# Editing an antibody against an Aquirufa response regulator

The target was a LytR/AlgR family response regulator transcription factor from Aquirufa, possibly a single domain of it.

Target sequence: MTVTIRKEQSCTLVIGDQTICIKDILRIEGEGNYSKFHMQDGSKIISCRTLKYFEPYLLERGFIRPSKSAIVNMNAIQAIDFNIHKSIRLVNQHQVTISRRQIKPLKDLFKAAAQQS

Starting antibody Fv: VH: DVQLQESGPSLVKPSQTLSLTCSVTGDSIDDHPWSWIRKFPGNRLEYMGYVDGGEYLFYNPSLKSRISITRDTSKNQYYLDLNSVTTEDTATYYCANYAGEYWGQGTLVTVSA VL: DIVLTQSPATLSVTPGNSVSLSCRASQSVSYLLHWYQQKSHESPRLLIKAAAIRHSGIPSRFSGSGSGTDFTLSINSVETEDFGMYFCQQRNSDPKTFGGGTKLEIK

Modelled complex:
Amino acid sequence: MTVTIRKEQSCTLVIGDQTICIKDILRIEGEGNYSKFHMQDGSKIISCRTLKYFEPYLLERGFIRPSKSAIVNMNAIQAIDFNIHKSIRLVNQHQVTISRRQIKPLKDLFKAAAQQS
Amino acid sequence: DVQLQESGPSLVKPSQTLSLTCSVTGDSIDDHPWSWIRKFPGNRLEYMGYVDGGEYLFYNPSLKSRISITRDTSKNQYYLDLNSVTTEDTATYYCANYAGEYWGQGTLVTVSA
Amino acid sequence: DIVLTQSPATLSVTPGNSVSLSCRASQSVSYLLHWYQQKSHESPRLLIKAAAIRHSGIPSRFSGSGSGTDFTLSINSVETEDFGMYFCQQRNSDPKTFGGGTKLEIK
């Protein structure tokens, strides 16, 4: 899978008393009622809000929701396999599973995003 | 089951402040951003702005400094104040969640002397 | 502000036939375009998000396509409950903006 269109990500989020730039997020992991932000520098930030809170804002700013447990920065994606492994590999080599329900919506989204270029 | 309901006056005089309340049930207003949209006669829709739980606000520049969107999490309500109204502010006003998935039924506000 | 131009302004169709509604943006909005339906005296109803993703509960006869500046809402085999106004909305840039609408009416 190739994605040549990148969304400008200069916006910030406030998590507790921290301000972070969304371009620095690799992925967000849902853990029960919490969200864990995996940052580009290797640090982790915990929020007491679920992925549901962040999703509508981030989906407009270059992120995707490949499963109920993950939000992923499109700019951090190294490779996507919709067919065999059904997974996303990030620039730090971490792999994120794509749920069966999300395969077609994500294919459609990436087709639309590629046409932007 | 998320529901939104607009409330407020249906008639406002020119130069006064239009004040509306959106009451939300089935979800917490502290959980994500909430919006105001209005529909003018002639089917023109205008996105007025949004408020979120992180103190971010957006106001449409077309409304300049006349608009204020606030919230009260203890009542699960958010509010629209539009100052110095004219007859051109006559519209049906909607509250909606940021993603546009849930809308109130709308309230017609007429600005007339 | 990004201007969305919808065409045609009115579309007359016999139930059972298929139609396509056009939305053209004054500059690229990427894939960040939503489609809404609004019937008389009702609130807008979200149909399609992100150009092509059908919202939960929306019948499969509705589909969206396009990216950048040109977008299409397709309704396969129009039913009588489909008549009303259709609006596109771009969400790429604030302020979010809407098209002027297409009225779908019975022929």

HC and LC mark the antibody's heavy and light chains, each numbered sequentially. All structures and effects came from comparing computer predictions, and none was measured.

The site was largely helical, covering target K52 to E60 and K104 to Q115, with neighboring loops and a strand at T12 to V14. At the start, HC D27 and HC D30 formed salt bridges with target K52 and R49, respectively. HC Y98, LC L32, LC R91 and LC K96 surrounded target E60, while LC Y31 and LC I53 lay against target L109.

## Round 1: HC H32S + HC A99S

HC H32S + HC A99S ranked higher than the start and became the best design so far. In CDR-H1, histidine had grazed target K52, Y53 and P56, whereas serine grazed only Y53. HC position 99 made no consistent contact before or after. These contacts explained little, and neither edit could be credited separately.

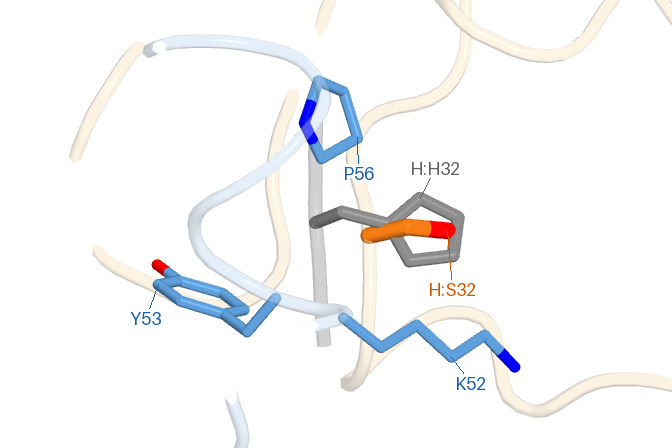
HC H32S near target K52, Y53 and P56, with the old side chain gray, the new one orange and target residues blue. Dashes in these pictures mark polar contacts in a single prediction; a bond that most other predictions lack is treated as absent in the text.

## Round 2: HC G54H

HC G54H scored level with the best design so far and was not kept. The CDR-H2 glycine had brushed target R49 and Y53. Histidine brushed only Y53, and HC D52 lost its hydrogen bond to that tyrosine. The added ring apparently found little to grip.

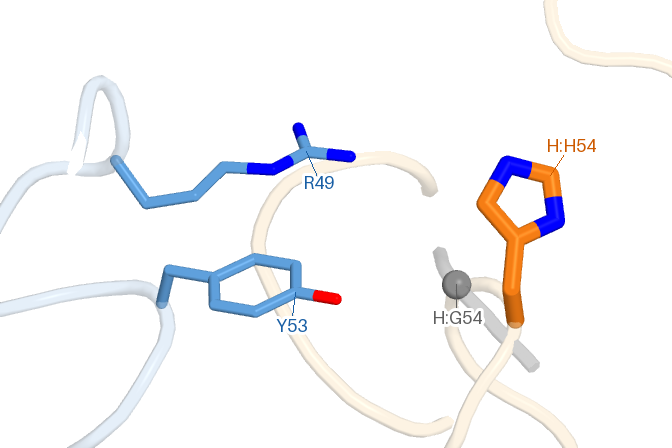
HC G54H beside target R49 and Y53.

## Round 3: HC P33Y + LC L32Q

With HC P33Y + LC L32Q, computed binding went down, and both were dropped. The proline had rested against target P56 and Y57, but tyrosine retained only Y57. Glutamine stayed against target E60 and added a hydrogen bond to the L59 backbone. Elsewhere, HC Y56 reached target V14 and LC D94 paired with target R61. The lost P56 contact or the cost of burying a polar amide may have outweighed these gains.

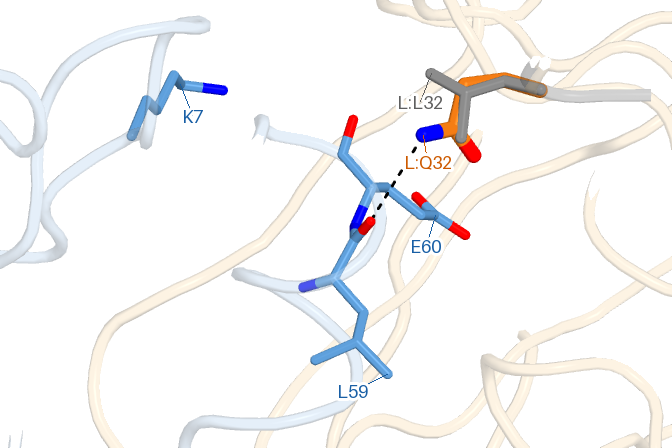
LC L32Q with target K7, L59 and E60.

## Round 4: LC I53V

LC I53V scored above the best design so far and replaced it. This CDR-L2 residue lay against target P105 and L109 both before and after, while LC Y31 gained contact with target A112. Valine is one carbon smaller and still hydrophobic, so it may have let the light chain settle more snugly against the helix.

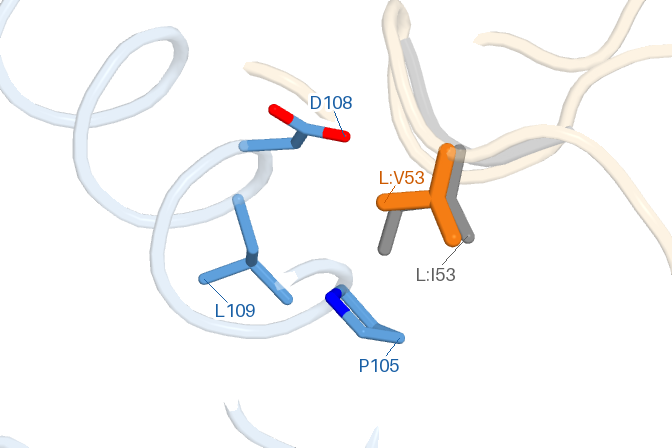
LC I53V next to target P105, D108 and L109.

## Round 5: HC D27G + HC P33R + HC Y56R

HC D27G + HC P33R + HC Y56R ranked far lower and was discarded. Originally, the aspartate had paired with target K52, the proline had touched target P56 and Y57, and the tyrosine had met target T4. The variant could not be placed reliably, leaving its contacts unknown. Removing an acid and adding arginines near a surface bearing lysine and arginine plausibly disrupted the charge match.

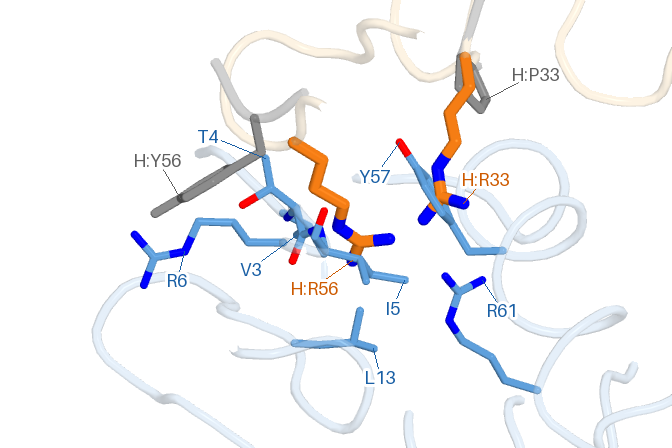
HC Y56R and HC P33R, laid onto the earlier design's pose, with target residues including T4, Y57 and R61.

## Round 6: HC S99L

Computed binding held about steady with HC S99L, so serine stayed. Serine had made no lasting contact from CDR-H3, whereas leucine reached target P56. Hydrogen bonds also appeared from HC Y56 to the target T12 backbone and from LC S28 to target Q116. Additional contacts alone did not make a better design.

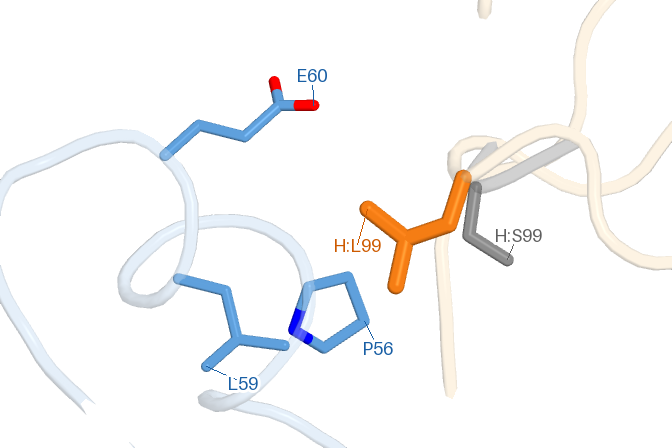
HC S99L near target P56, L59 and E60.

## Round 7: LC S28N + LC Y31I

LC S28N + LC Y31I scored far below the best design so far and was rejected. Asparagine skimmed target Q116, where serine had had no stable partner. The CDR-L1 tyrosine had covered target M74, L109, A112 and A113; isoleucine lost M74, and the antibody shifted position. A broad ring probably suited this hydrophobic patch better, though the pair left the cause uncertain.

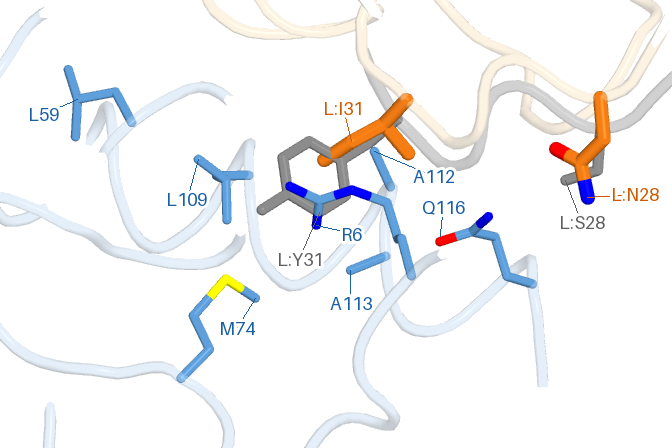
LC Y31I and LC S28N with target residues including M74, L109, A112, A113 and Q116.

## Round 8: LC S28G

LC S28G ranked about the same and was set aside. Neither serine nor glycine held a regular target contact, suggesting that the serine side chain had contributed little.

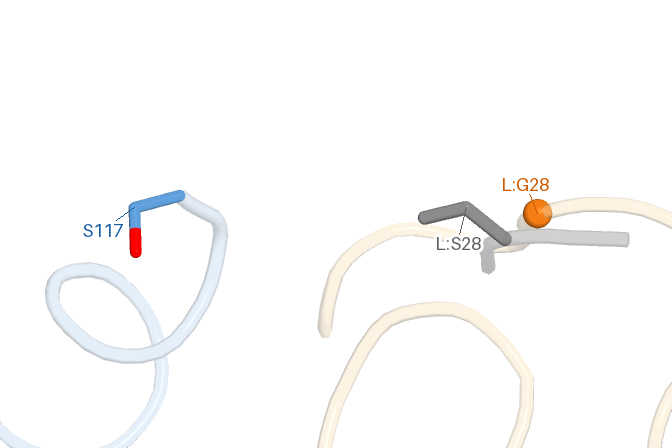
LC S28G near target S117.

## Round 9: HC D31S + HC S32T + LC L32S

HC D31S + HC S32T + LC L32S was expected to hurt binding and was not adopted. HC position 31 still brushed target K52 and Y53. Threonine met target P56, where serine had only grazed Y53, but HC P33 lost its own P56 contact. LC position 32 traded packing against target E60 for a hydrogen bond to target K7, and LC Y31 gained K7 while losing target A112. Giving up established nonpolar packing may have been the cost.

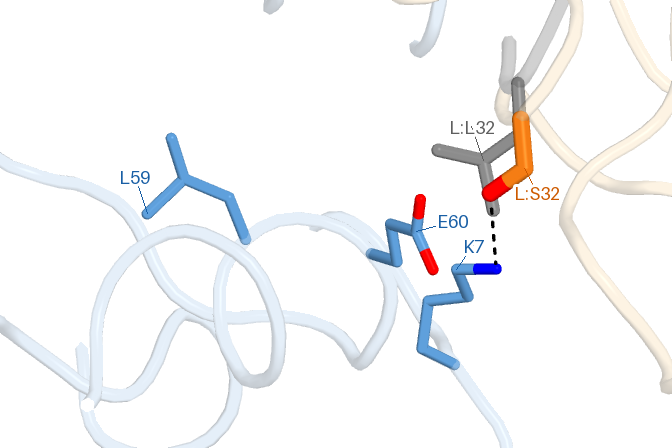
LC L32S with target K7, L59 and E60.

## Round 10: HC D52Y + LC S28H

Computed binding went up with HC D52Y + LC S28H, and both were carried forward. The CDR-H2 aspartate had hydrogen-bonded to target Y57. Tyrosine nestled against target Y53 and Y57 and hydrogen-bonded to their backbones, offering an aromatic surface and a polar group together. Histidine rested against target Q116, which serine had not consistently reached. Either edit, or both, could have supplied the gain.

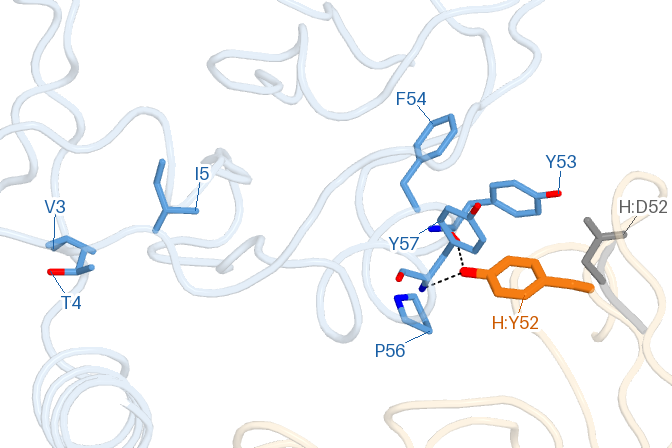
HC D52Y among target residues including Y53, P56 and Y57.

## Round 11: HC D27W + HC Y98L

HC D27W + HC Y98L ranked far lower, and neither was retained. Tryptophan touched target K52 but could not reproduce the salt bridge. The CDR-H3 tyrosine had pressed against target P56 and E60 and hydrogen-bonded to E60, whereas leucine merely grazed P56. Both edits removed polar pairings, so the blame could not be divided.

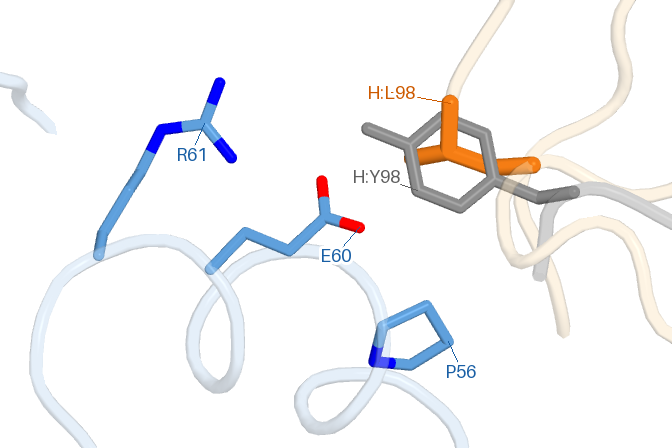
HC Y98L near target P56, E60 and R61.

## Round 12: HC Y56F

HC Y56F scored below the best design so far, so tyrosine remained. It had lightly touched target L13 and V14, while phenylalanine lay against target Y57. HC Y98 gained a hydrogen bond to target R61, but HC Y52 lost its bond to the target Y57 backbone. The missing hydroxyl may have helped orient CDR-H2, even without a steady bond of its own.

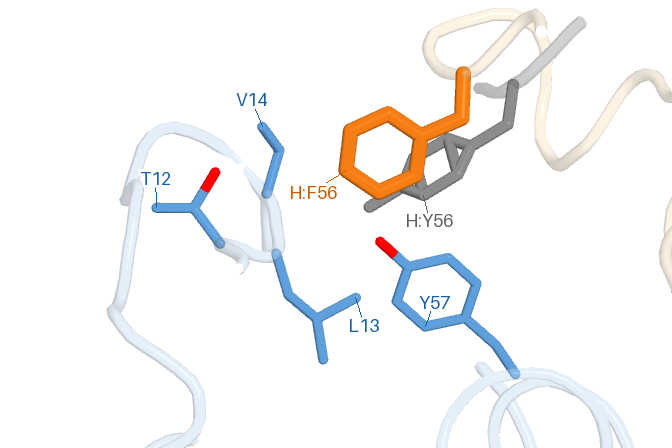
HC Y56F with target T12, L13, V14 and Y57.

## Round 13: LC R91I

Computed binding went down sharply with LC R91I, which was discarded. Isoleucine preserved the CDR-L3 arginine's packing against target E60 but not its salt bridge. The HC Y52 bond to the target Y57 backbone also disappeared. This single edit suggested that covering the glutamate was no substitute for matching its charge.

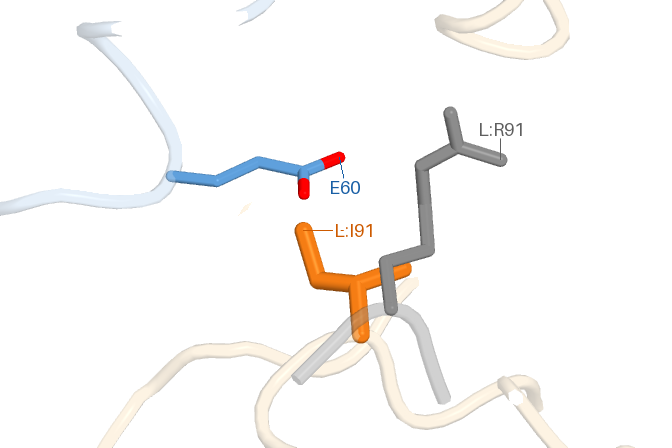
LC R91I beside target E60.

## Round 14: HC G53M + LC A50R

HC G53M + LC A50R ranked lower and was dropped. Methionine leaned against target L13 and Y53, where glycine had skimmed R49 and Y53. Arginine pressed against target L109, where alanine had brushed L109 and A112. Meanwhile, HC D30 lost its backbone hydrogen bond to target R49. The bulk may have displaced CDR-H1, or the charge may have suited the hydrophobic patch poorly.

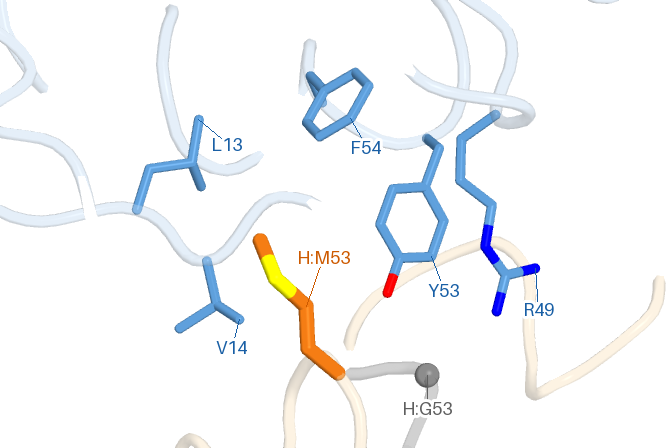
HC G53M with target residues including L13, R49 and Y53.

## Round 15: HC G54L

HC G54L left computed binding essentially unchanged and was not kept. Glycine had lightly touched target R49, and leucine made no consistent contact. Together with round 2, this suggested a position that tolerated bulk without profiting from it.

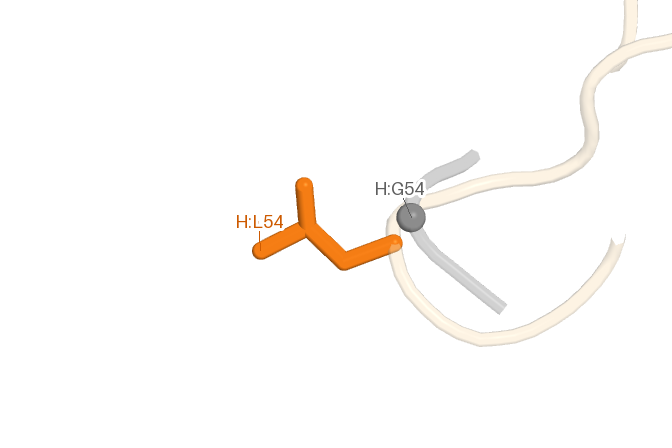
HC G54L, with no target residue close enough to draw.

## Round 16: LC K96N

LC K96N scored far below the best design so far, and lysine stayed. It had formed a salt bridge from CDR-L3 to target E60. With the shorter, neutral asparagine, no dependable binding arrangement emerged. As in round 13, a positive charge facing E60 appeared central.

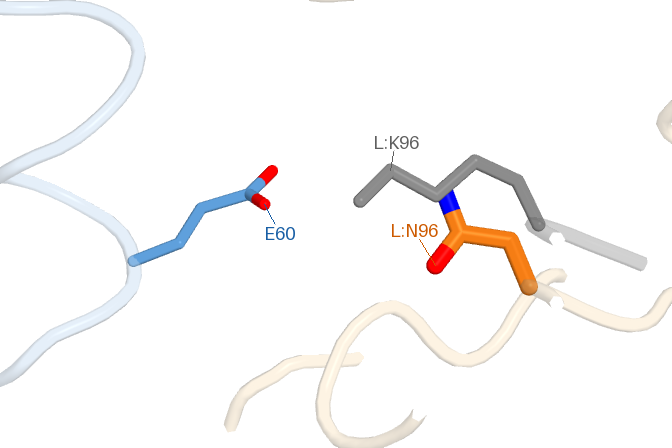
LC K96N and target E60.

## Round 17: HC G54L + HC S99L + LC P95N

HC G54L + HC S99L + LC P95N ranked higher and became the best design so far. HC L54 brushed target Y53 where glycine had brushed R49, and HC L99 reached target P56, unlike serine. LC position 95 held no regular contact either way, but its neighbor LC D94 gained a salt bridge to target R61. Replacing proline may have freed that loop. Each leucine had been neutral alone, although HC S99L was tested in an earlier design and LC P95N never by itself, so the gain could have required the combination.

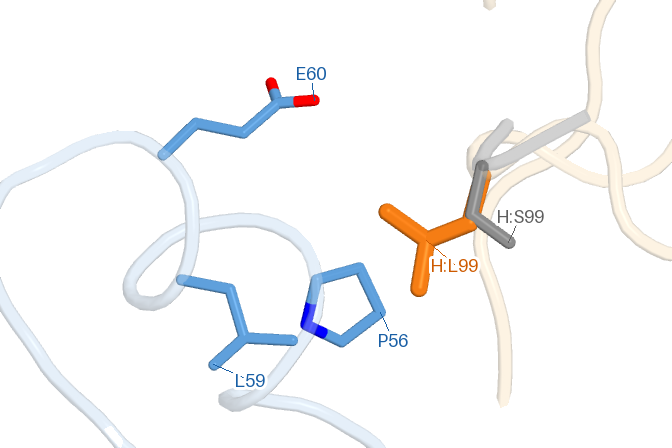
HC S99L alongside target P56, L59 and E60.

## Round 18: HC D31G + LC L32W

HC D31G + LC L32W was expected to hurt binding greatly and was rejected. Glycine still skimmed target K52 and Y53 but lost the aspartate's light touch on R49. Tryptophan extended leucine's target E60 contact to L59. HC Y98 gained a hydrogen bond to target R61, and HC L99 met E60. However, HC D30 lost its backbone bond to target R49, and HC Y52 lost both target P56 and its bond to the Y57 backbone. Crowding by tryptophan or a looser CDR-H1 could have unseated these contacts.

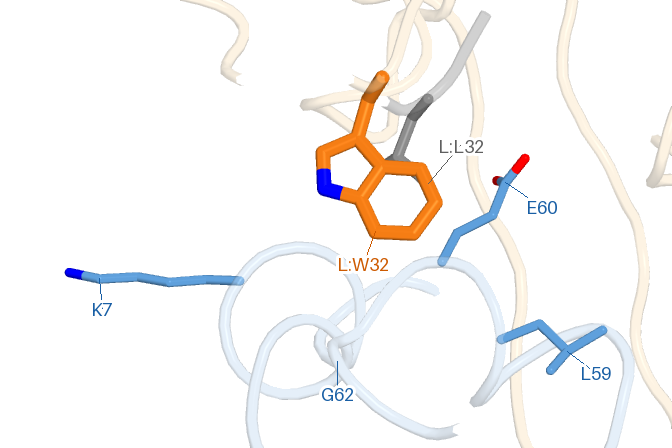
LC L32W with target K7, L59, E60 and G62.

## The final design

The round 17 design was best overall and ranked far higher than the start, with a confidently predicted interface. Its net edits were HC H32S + HC D52Y + HC G54L + HC A99L + LC S28H + LC I53V + LC P95N.

Final sequence: VH: DVQLQESGPSLVKPSQTLSLTCSVTGDSIDDSPWSWIRKFPGNRLEYMGYVYGLEYLFYNPSLKSRISITRDTSKNQYYLDLNSVTTEDTATYYCANYLGEYWGQGTLVTVSA VL: DIVLTQSPATLSVTPGNSVSLSCRASQHVSYLLHWYQQKSHESPRLLIKAAAVRHSGIPSRFSGSGSGTDFTLSINSVETEDFGMYFCQQRNSDNKTFGGGTKLEIK

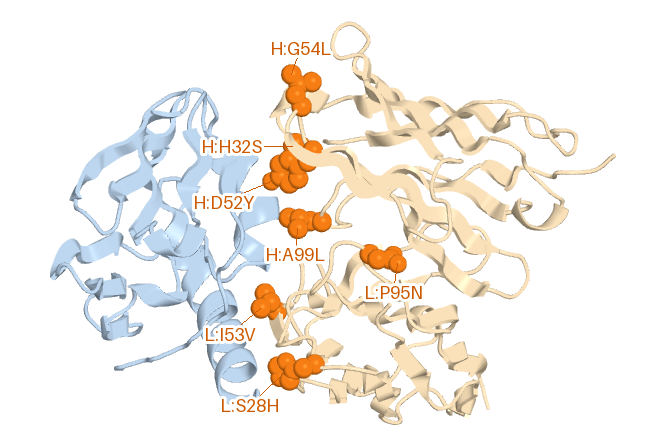
The final complex, with the target pale blue, the binder pale orange and side chains that differ from the start as orange spheres.

## What this target wants

Most clearly, the predictions favored positive side chains at LC R91 and LC K96 facing target E60. Single edits also supported a compact hydrophobic valine at LC 53, against target P105 and L109, and tyrosine over phenylalanine at HC 56.

Combined edits gave less certain support for tyrosine at HC 52 against target Y53 and Y57, at HC 98 against P56 and E60, and at LC 31 over the L109 helix. They likewise favored keeping HC P33 against target P56, a medium-sized nonpolar LC L32 beside E60, and an acidic HC D27 facing K52. HC D30 and LC D94 paired with target R49 and R61 but were never edited. HC 54 and LC 28 appeared tolerant.

The predictions argued against removing charge partners, shrinking the tyrosines, or adding bulk that displaced neighboring hydrogen bonds. New contacts did not reliably make up for losing established ones.